# Fitting a nanobody to the edge of a YlxP-like protein

A site that mixes hydrocarbon with charge poses a chemical problem: a binder must cover the nonpolar side chains without stranding the polar groups beside them. The site studied here, on a YlxP-like protein from Myxococcota, spans a helix, neighbouring strands and loops, with aliphatic residues lying among serines, aspartates and arginines. The binder is a nanobody (VHH). Every structure, and every verdict on whether binding rises, falls or holds steady, comes from computation rather than measurement.

Target sequence, possibly one domain of the protein: MVVGVCRIVLALPSVDSLKGKRSIVRRIVDRVRHKFNAAIAEVAEMDAHRRAVLGFAVVSNDARHANSMVDTIVSFVSSATEALVIDRSMEIVHLEDHFGGGLDAAIDRSYDEPGEDDDDGR

Starting nanobody: QVQLVESGGGLVRPGGSLRLSCAASGSIGRFNLMGWYRQAPGKQRELVARILSDRFAQYADSVKGRFTISRDNAKNAVYLQMNSLKPEDTAVYYCNAIRTDDDLYEYWGQGTQVTVSS

This is the structural model for those sequences.
């Protein structure tokens, strides 16, 4: 299982007030929710009039598909006439299949470092 | 003071290629968004392509598959590779850049002429 997580920064050049910003942000968030199977919200800079920071997440079984979904959502937001995407950052989070393998297996998210467990066989 | 300087425009036959370059002078930081716009005589300025600092790119439909935008973050430079040029690509091409701050400020270059003519 993979989760595509993305943070985007919007510039809102014509906005004069927090009320005007919130109206635009609500419209964008609602349109994304309507068209895509994604969790999305404003996540930072709540008091800035001319900027908005949105976070969204998508779930997939395939990292390439998750990347494609993130790119599609960013492109959809970028087509909005009231807002300009000026930054984004993205991460693909991999979750292991071993949730049913017990508590210790479920919390062990470490990967092998070559120098740490050098051919131990444990 | 930030200045954008474009280069690489010129005259080319249909089907030909050009590479536009734009570099920022006097920059004190990375631009979040850089891009290219164009304006043909008697027409409104239109987006051609734009690119984020992580190299995510957006293109106008009329240039998809023919034009490729790229950037060099260390140089604060943006490039436009234009292939399979058509007469309708004839325009003045402008470099554009935006920095992330509370005072949203767009920087524009002086423009470079691209002419596609048989």
């Amino acid at each position: 299982m993979v989760v595509g997580v993305c943070r985007i920064v919007l510039a809102l050049p014509s906005v004069d007030s927090l009320k005007g910003k919130r109206s635009i942000v609500r419209r964008i968030v609602d349109r994304v929710r309507h068209k895509f199977n994604a969790a999305i919200a404003e996540v930072a800079e709540m008091d800035a009039h001319r900027r908005a920071v949105l976070g969204f997440a998508v779930v997939s079984n395939d990292a390439r598909h998750a990347n494609s979904m993130v790119d599609t959502i960013v492109s959809f937001v970028s087509s909005a006439t009231e807002a300009l995407v000026i930054d984004r950052s993205m991460e693909i989070v991999h979750l292991e299949d071993h949730f049913g393998g017990g508590l210790d297996a479920a919390i062990d998210r470490s990967y092998d470092e070559p120098g740490e467990d050098d051919d131990d066989g444990r | 003071q930030v200045q954008l300087v474009e280069s690489g425009g010129g005259l080319v036959r249909p089907g030909g290629s050009l590479r536009l370059s734009c570099a920022a002078s006097g920059s004190i930081g990375r631009f979040n968004l850089m891009g290219w716009y164009r304006q043909a005589p008697g027409k409104q300025r239109e987006l051609v392509a734009r690119i984020l600092s992580d190299r995510f790119a957006q293109y106008a439909d009329s240039v998809k598959g023919r034009f490729t935008i790229s950037r060099d973050n260390a140089k604060n430079a943006v490039y436009l590779q234009m292939n399979s040029l058509k007469p309708e690509d004839t325009a003045v091409y402008y470099c554009n850049a935006i920095r992330t701050d509370d005072d949203l400020y767009e920087y524009w270059g002086q423009g470079t002429q691209v002419t596609v003519s048989s």

Numbering runs sequentially along each chain and follows no antibody scheme. Substituted positions always belong to the nanobody, and the residues they contact belong to the target. Each round is compared with the parent sequence, the best design up to that point.

## Round 1: D54E, F56V

In CDR2, Asp54 forms a salt bridge with target Arg88, while Phe56 lies against that arginine and the helix residues Asp71 and Val74.

The pair is predicted to be strongly deleterious, and the parent sequence stays. No reliable complex emerges. Valine lacks the ring's reach and glutamate moves the charge outward, so either could disturb the arrangement around Arg88.

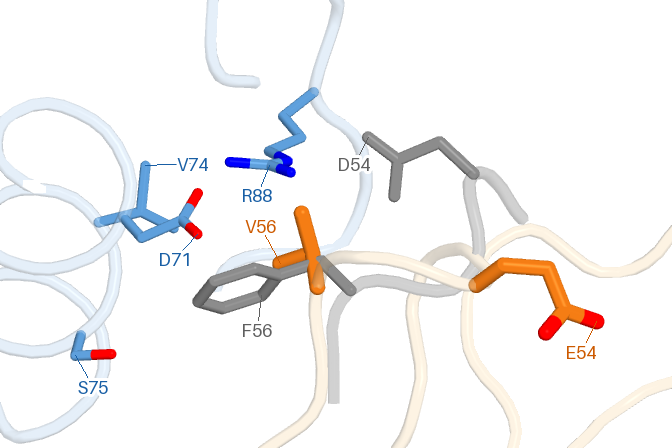
F56V and D54E near target Asp71, Val74, Ser75 and Arg88, with old side chains gray, new ones orange and target residues blue. Here and below, any dashes link polar atoms that lie close in one sampled model; some don't hold up in repeat predictions, and the text doesn't count them.

## Round 2: N32K, T100H, L104I

Asn32 in CDR1 and Thr100 in CDR3 both rest on target Ile86. Leu104, also in CDR3, covers Ala11 and Pro13.

The combination is predicted to be neutral and is not kept. Lys32 makes a salt bridge with Asp87, His100 meets Val9, Arg51 and Ile86, and Ile104 keeps Ala11 but trades Pro13 for Arg51 and Ile86. Added contacts need not pay, perhaps because polar groups must shed water to make them.

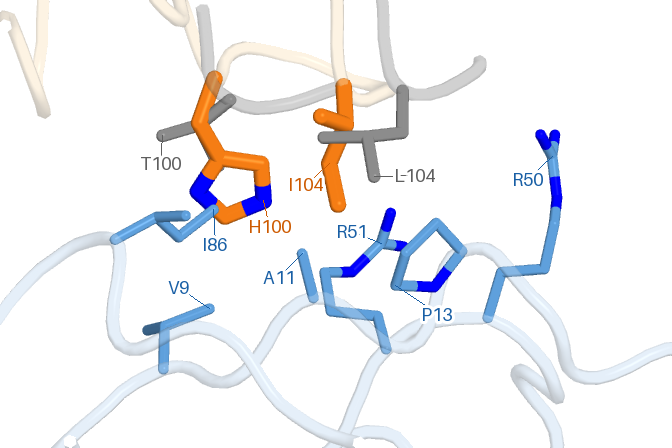
L104I and T100H with target Val9, Ala11, Pro13, Arg50, Arg51 and Ile86.

## Round 3: L33Y, L52I, L104F

Leu33 in CDR1 touches target Leu84 and Ile86, Leu52 in CDR2 runs along the strand from Val85 to Arg88, and Leu104 contacts Ala11 and Pro13.

Replacing all three is predicted to be strongly deleterious, so the leucines remain. The variant has no dependable binding pose. Two bulky rings and a shifted branch point may spoil the fit, but their effects cannot be separated.

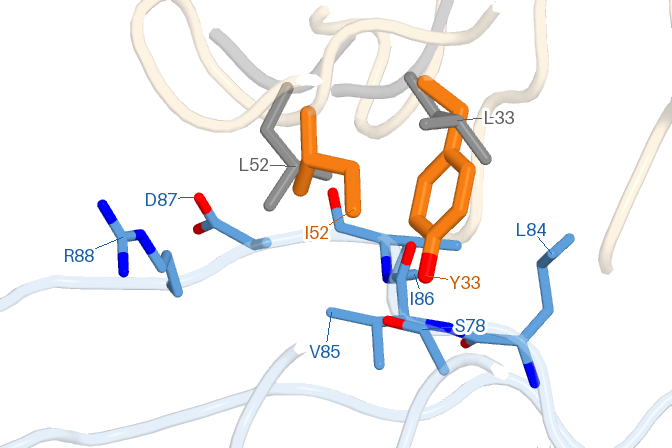
L33Y and L52I beside target Ser78 and the strand from Leu84 to Arg88.

## Round 4: N32F, F56T, D101G

Asn32 contacts target Ile86, Phe56 spans Asp71, Val74 and Arg88, and Asp101 in CDR3 only grazes Arg51.

This set is predicted to be strongly deleterious and is discarded. Its placement on the target is uncertain. As in round 1, a small branched residue replaces the ring at 56, making lost coverage there a plausible cause.

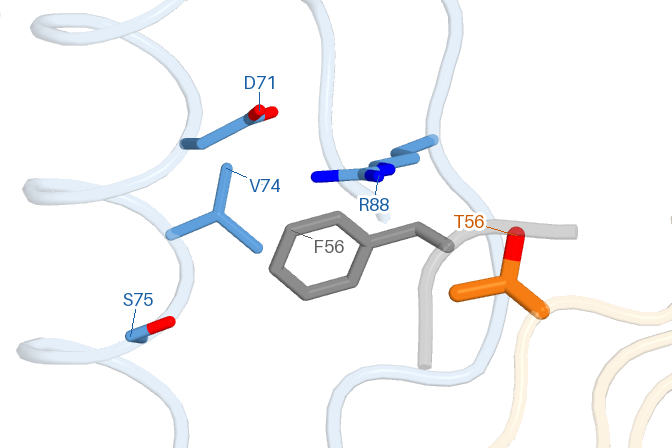
F56T with target Asp71, Val74, Ser75 and Arg88.

## Round 5: Q58H, D103E

Gln58 in CDR2 brushes Ser78 on the target helix. Asp103 in CDR3 has no lasting contact.

Together the substitutions are predicted to be beneficial, and both enter the parent sequence. His58 lies against Ser78 and Ser79, while Glu103 remains unengaged. A flat, polar imidazole plausibly suits this serine-rich surface, although histidine is not tested alone.

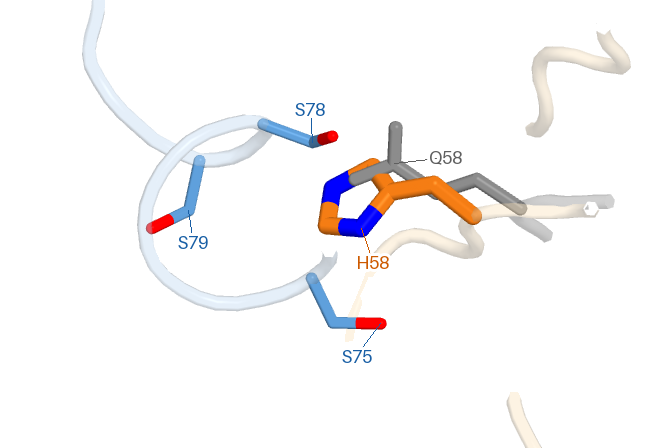
Q58H beside target Ser75, Ser78 and Ser79.

## Round 6: R55G, I98V, T100W

Arg55 in CDR2 has no stable partner. In CDR3, Ile98 lightly touches target Leu84 and Ile86, and Thr100 sits on Ile86.

The trio is predicted to be beneficial and is carried forward. Trp100 contacts Arg51 as well as Ile86. Val98 settles on Leu84, as do nanobody Leu33 and Arg50, and Gly55 makes no steady contact. An indole is broad enough to cover both an aliphatic residue and an arginine, which may help, but the credit belongs to the whole set.

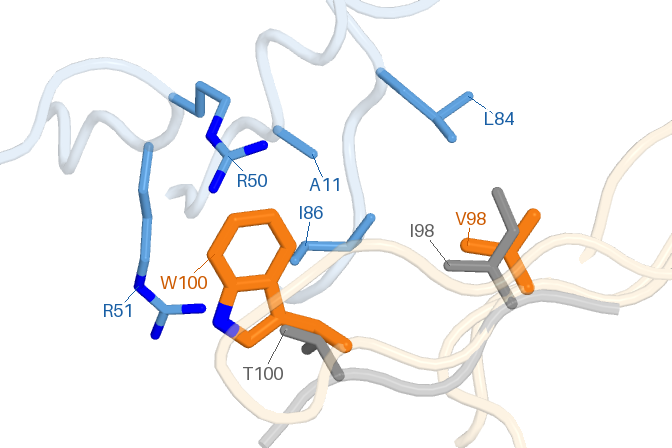
T100W and I98V with target Ala11, Arg50, Arg51, Leu84 and Ile86.

## Round 7: N32E, D54S, L104Y

Asn32 rests on target Ile86, Asp54 pairs with Arg88, and Leu104 now contacts only Ala11.

These changes are predicted to be strongly deleterious, leaving the parent sequence in place. Glu32 still meets Ile86 and Tyr104 spreads over Ala11, Pro13 and Leu84, but Ser54 has no steady partner. The missing salt bridge is a likely cost, and a new negative charge close to target Asp87 may add to it.

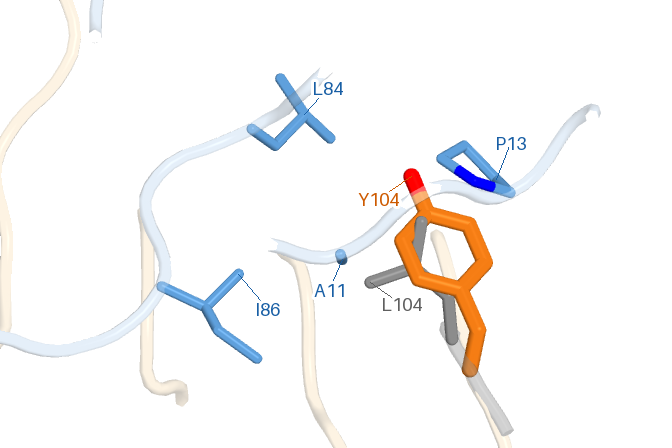
L104Y with target Ala11, Pro13, Leu84 and Ile86.

## Round 8: V98I, W100Y, D101R

Val98 touches target Leu84, Trp100 covers Arg51 and Ile86, and Asp101 has no persistent contact.

The result is predicted to be deleterious, and none of the three is retained. Ile98 meets Ile86 instead of Leu84, and Arg101 finds no partner. Tyr100 preserves both contacts and adds hydrogen bonds to Glu45 and Arg51. Those bonds may not make up for a smaller ring, altered packing at 98 or a charge reversal near the target's arginines.

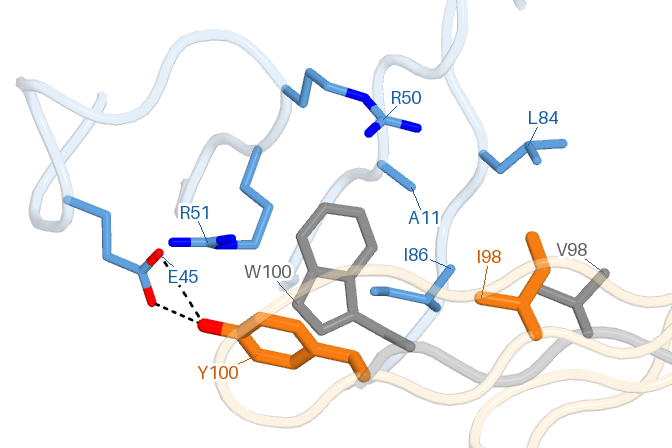
W100Y and V98I with target Glu45, Arg50, Arg51, Leu84 and Ile86.

## Round 9: L52I, A57G, L104G

Leu52 follows the target strand from Val85 to Arg88, Ala57 in CDR2 skims Ser75, and Leu104 sits on Ala11.

The variant is predicted to be deleterious and is dropped. Ile52 loses Val85, Gly57 loses Ser75, and Gly104 only grazes target Arg50. Nanobody Arg50 and Val98 also leave Leu84, though Leu33 gains Ile86 and the Trp100 backbone hydrogen-bonds to Arg51. Thinner nonpolar packing probably outweighs these gains. Since Ile52 can still dock, it is unlikely to explain round 3 alone.

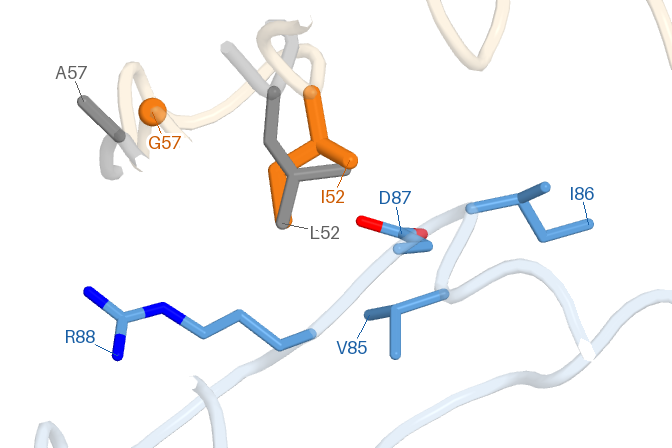
L52I and A57G with target Val85, Ile86, Asp87 and Arg88.

## Round 10: I28T, S53A

Neither Ile28 in CDR1 nor Ser53 in CDR2 makes a steady contact with the target.

Changing both is predicted to be neutral, and the parent sequence is unchanged. The new residues are equally unengaged, consistent with tolerant positions. Elsewhere, Glu103 forms a salt bridge with target Arg50, without an evident net benefit.

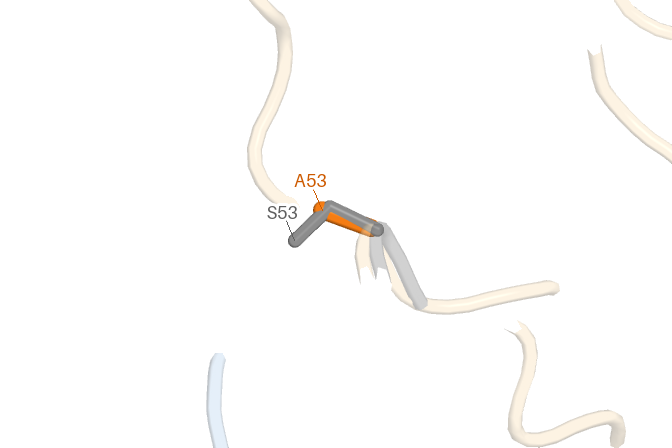
S53A, with no target residue near enough to be drawn.

## Round 11: N32R, F56N

Asn32 contacts target Ile86. In this parent, Phe56 touches Ser75 in addition to Asp71, Val74 and Arg88.

The double substitution is predicted to be strongly deleterious and is set aside. No convincing pose is found. Position 32 accepted a long cation in round 2, so suspicion falls mainly on Asn56, whose small amide is a poor stand-in for a phenyl ring.

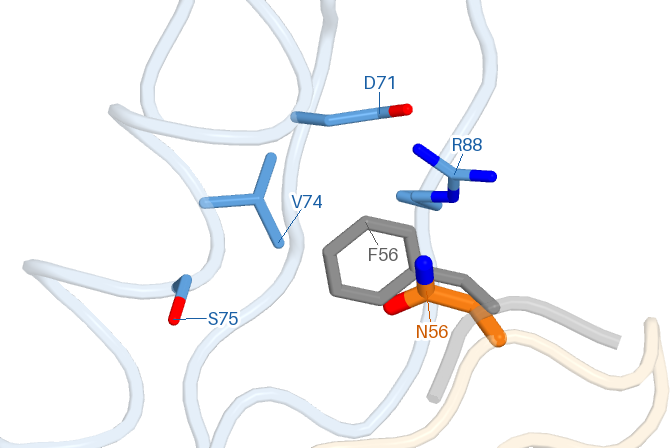
F56N with target Asp71, Val74, Ser75 and Arg88.

## Round 12: L33M, A57V

Leu33 lies on target Leu84, and Ala57 makes glancing contact with Ser75.

This pair is predicted to be deleterious, so neither is adopted. Met33 merely brushes Val85, and Val57 gains nothing. Three other contacts disappear: nanobody Arg50 with Leu84, Phe56 with Ser75, and His58 with Ser79. Even conservative changes in shape appear able to loosen the neighbouring packing.

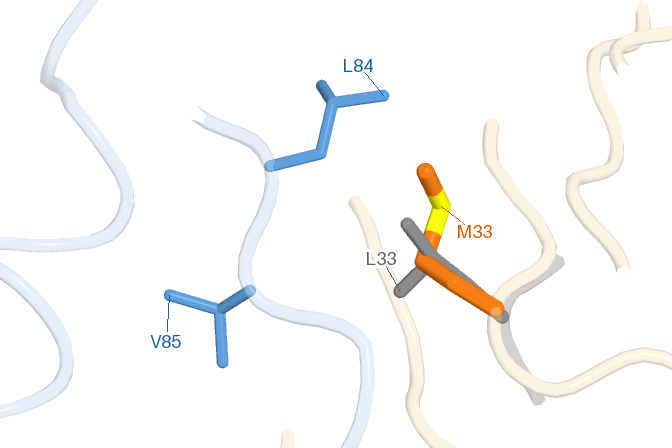
L33M beside target Leu84 and Val85.

## Round 13: L52G, D54E, L104T

Leu52 covers target Val85 through Arg88, Asp54 pairs with Arg88, and Leu104 contacts Ala11.

The set is predicted to be strongly deleterious and goes no further. The complex cannot be modelled with confidence. Glycine removes the side chain that lay along the strand, a likely penalty, and the accompanying changes again leave the effect of Glu54 unresolved.

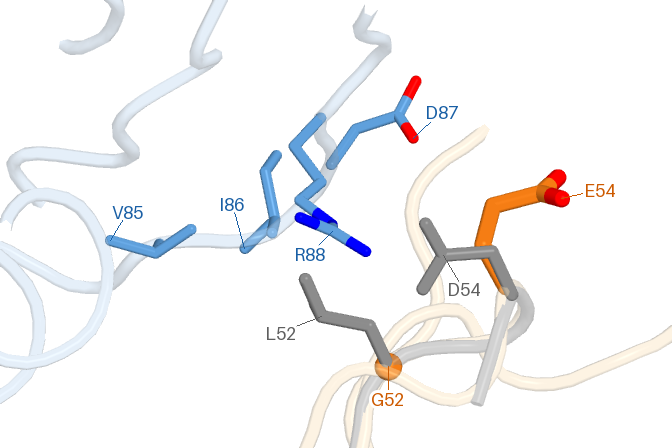
L52G and D54E with target Val85, Ile86, Asp87 and Arg88.

## Round 14: I28T, S53A, D102R

The two substitutions of round 10 return with a charge reversal in CDR3. Ile28, Ser53 and Asp102 all lack steady target contacts.

The combination is predicted to be beneficial and becomes the parent sequence. None of the new residues engages the target, and Val98 slackens its contact with Leu84. Because the first two substitutions were neutral as a pair, D102R appears responsible in this background. The contacts do not explain why.

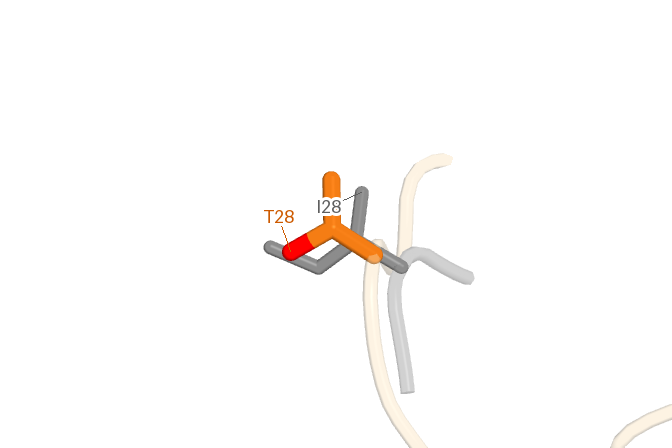
I28T, with no target residue within drawing range.

## Round 15: R50P, D54N, F56D

Nanobody Arg50, in CDR2, hydrogen-bonds to the backbone of target Ser78. Asp54 pairs with Arg88, and Phe56 covers Asp71, Val74 and Arg88.

Altering all three is predicted to be strongly deleterious, and the parent sequence stands. The nanobody adopts a different pose, with Pro50 on Leu84 and neither Asn54 nor Asp56 engaged. Losing a hydrogen bond, a salt bridge and a ring together probably removes what set the original orientation.

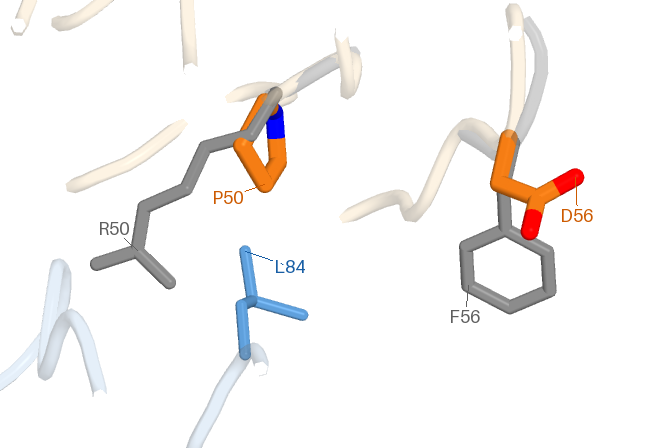
F56D and R50P with target Leu84, the parent nanobody superposed on the variant's pose.

## Round 16: N32E, L52W, W100F

Asn32 touches target Ile86, and Leu52 lies along Val85 to Arg88. Trp100 now contacts target Arg50 as well as Arg51 and Ile86.

The variant is predicted to be strongly deleterious and is not kept. It yields no trustworthy pose. Tryptophan may be too bulky at 52, although the acid at 32 and the smaller ring at 100 could also contribute.

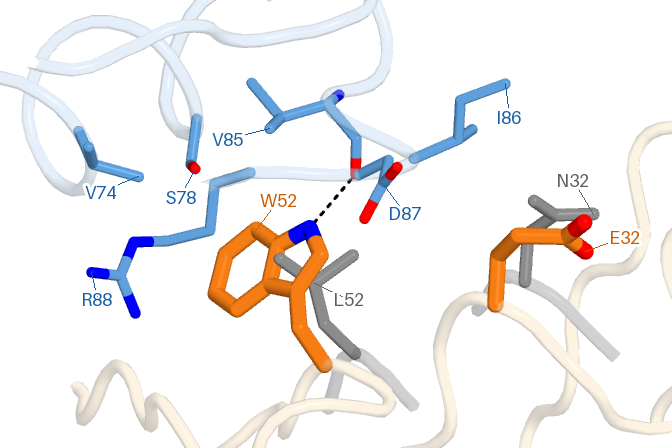
L52W and N32E with target Val74, Ser78 and the strand from Val85 to Arg88.

## Round 17: F56I, V98Y

Phe56 spans target Asp71, Val74 and Arg88, while Val98 just reaches Leu84 and Ile86.

Both are left behind, as the pair is predicted to be strongly deleterious. Tyr98 sits on Leu84, but Ile56 keeps only Arg88, and Leu52 loses Asp87 and Arg88. Hydrophobicity alone seems insufficient at 56, where a flat ring can link helix and strand, though the bulk of Tyr98 may also displace the nanobody.

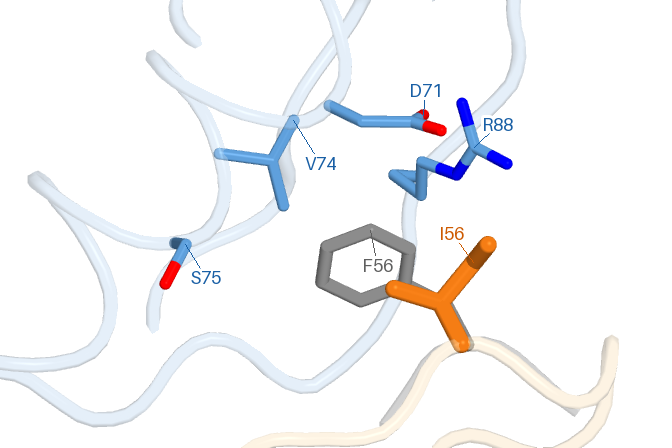
F56I with target Asp71, Val74, Ser75 and Arg88.

## Round 18: L33F, R50Q, W100Y

Leu33 contacts target Leu84, nanobody Arg50 bonds to the Ser78 backbone, and Trp100 covers target Arg50, Arg51 and Ile86.

These substitutions are predicted to be strongly deleterious and are rejected. Phe33 reaches Leu84 and Ile86, but Gln50 only grazes Ser78 and Val85. Tyr100 misses target Arg50, and Leu104 leaves Pro13. Glutamine is probably too short to preserve the backbone hydrogen bond, and reduced CDR3 coverage may compound the loss.

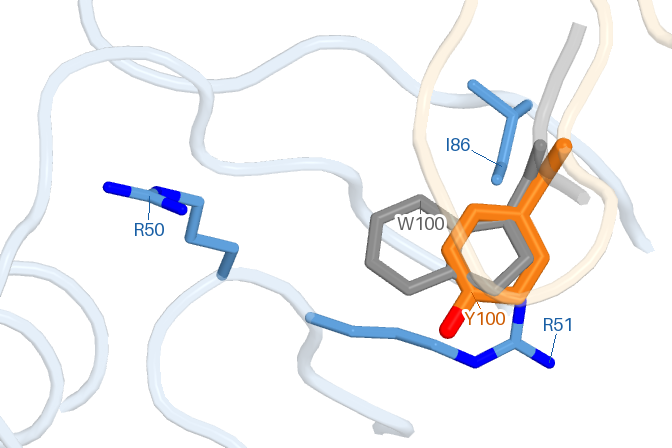
W100Y with target Arg50, Arg51 and Ile86.

## Round 19: N32G, F56I, H58G

Asn32 rests on target Ile86, and Phe56 on Asp71, Val74 and Arg88. His58 lies against Ser78 and Ser79 and now hydrogen-bonds to the Ser75 backbone.

The set is predicted to be strongly deleterious, so the parent sequence remains. No well-defined complex results, plausibly because both rings facing the helix are gone.

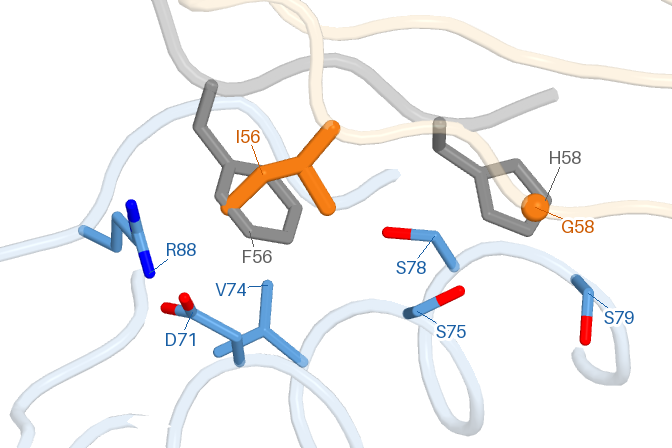
F56I and H58G with target Asp71, Val74, Ser75, Ser78, Ser79 and Arg88.

## The resulting nanobody

The best design is that of round 14, carrying I28T, S53A, R55G, Q58H, I98V, T100W, D102R and D103E. It is predicted to bind far better than the starting nanobody, and its interface is modelled with confidence.

Final sequence: QVQLVESGGGLVRPGGSLRLSCAASGSTGRFNLMGWYRQAPGKQRELVARILADGFAHYADSVKGRFTISRDNAKNAVYLQMNSLKPEDTAVYYCNAVRWDRELYEYWGQGTQVTVSS

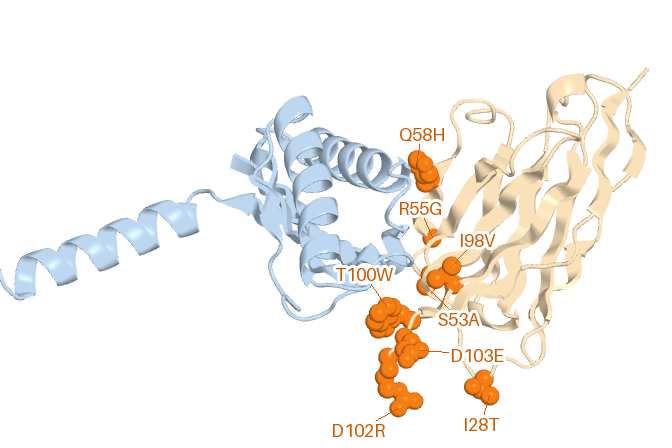
The final complex, with the target pale blue, the nanobody pale orange and side chains that differ from the start as orange spheres.

## What this target asks of a binder

The predictions favor a CDR2 that links the target's helix and strand. Phe56 supplies a flat ring across Asp71, Val74 and Arg88, Asp54 a short acid for Arg88, and Leu52 a medium aliphatic chain along Val85 to Arg88. Nanobody Arg50 provides a long hydrogen-bond donor for the Ser78 backbone, and His58 a polar ring for the helix serines.

Around that core, the models favor Leu33 on target Leu84, a broad aromatic such as Trp100 over Ile86 and the adjacent arginines, and an aliphatic residue at 104 near Ala11 and Pro13. Position 32 can accept lysine in place of asparagine, at least in one combination, and Arg102 is favored without a direct contact.

The predictions argue against a nonaromatic residue at 56, replacing nanobody Arg50 or Asp54, reshaping Leu33 or Leu52, and placing an acid at 32. Every variant with such a change is predicted to lose ground, but each also carries other substitutions, so these preferences are inferred from recurring patterns.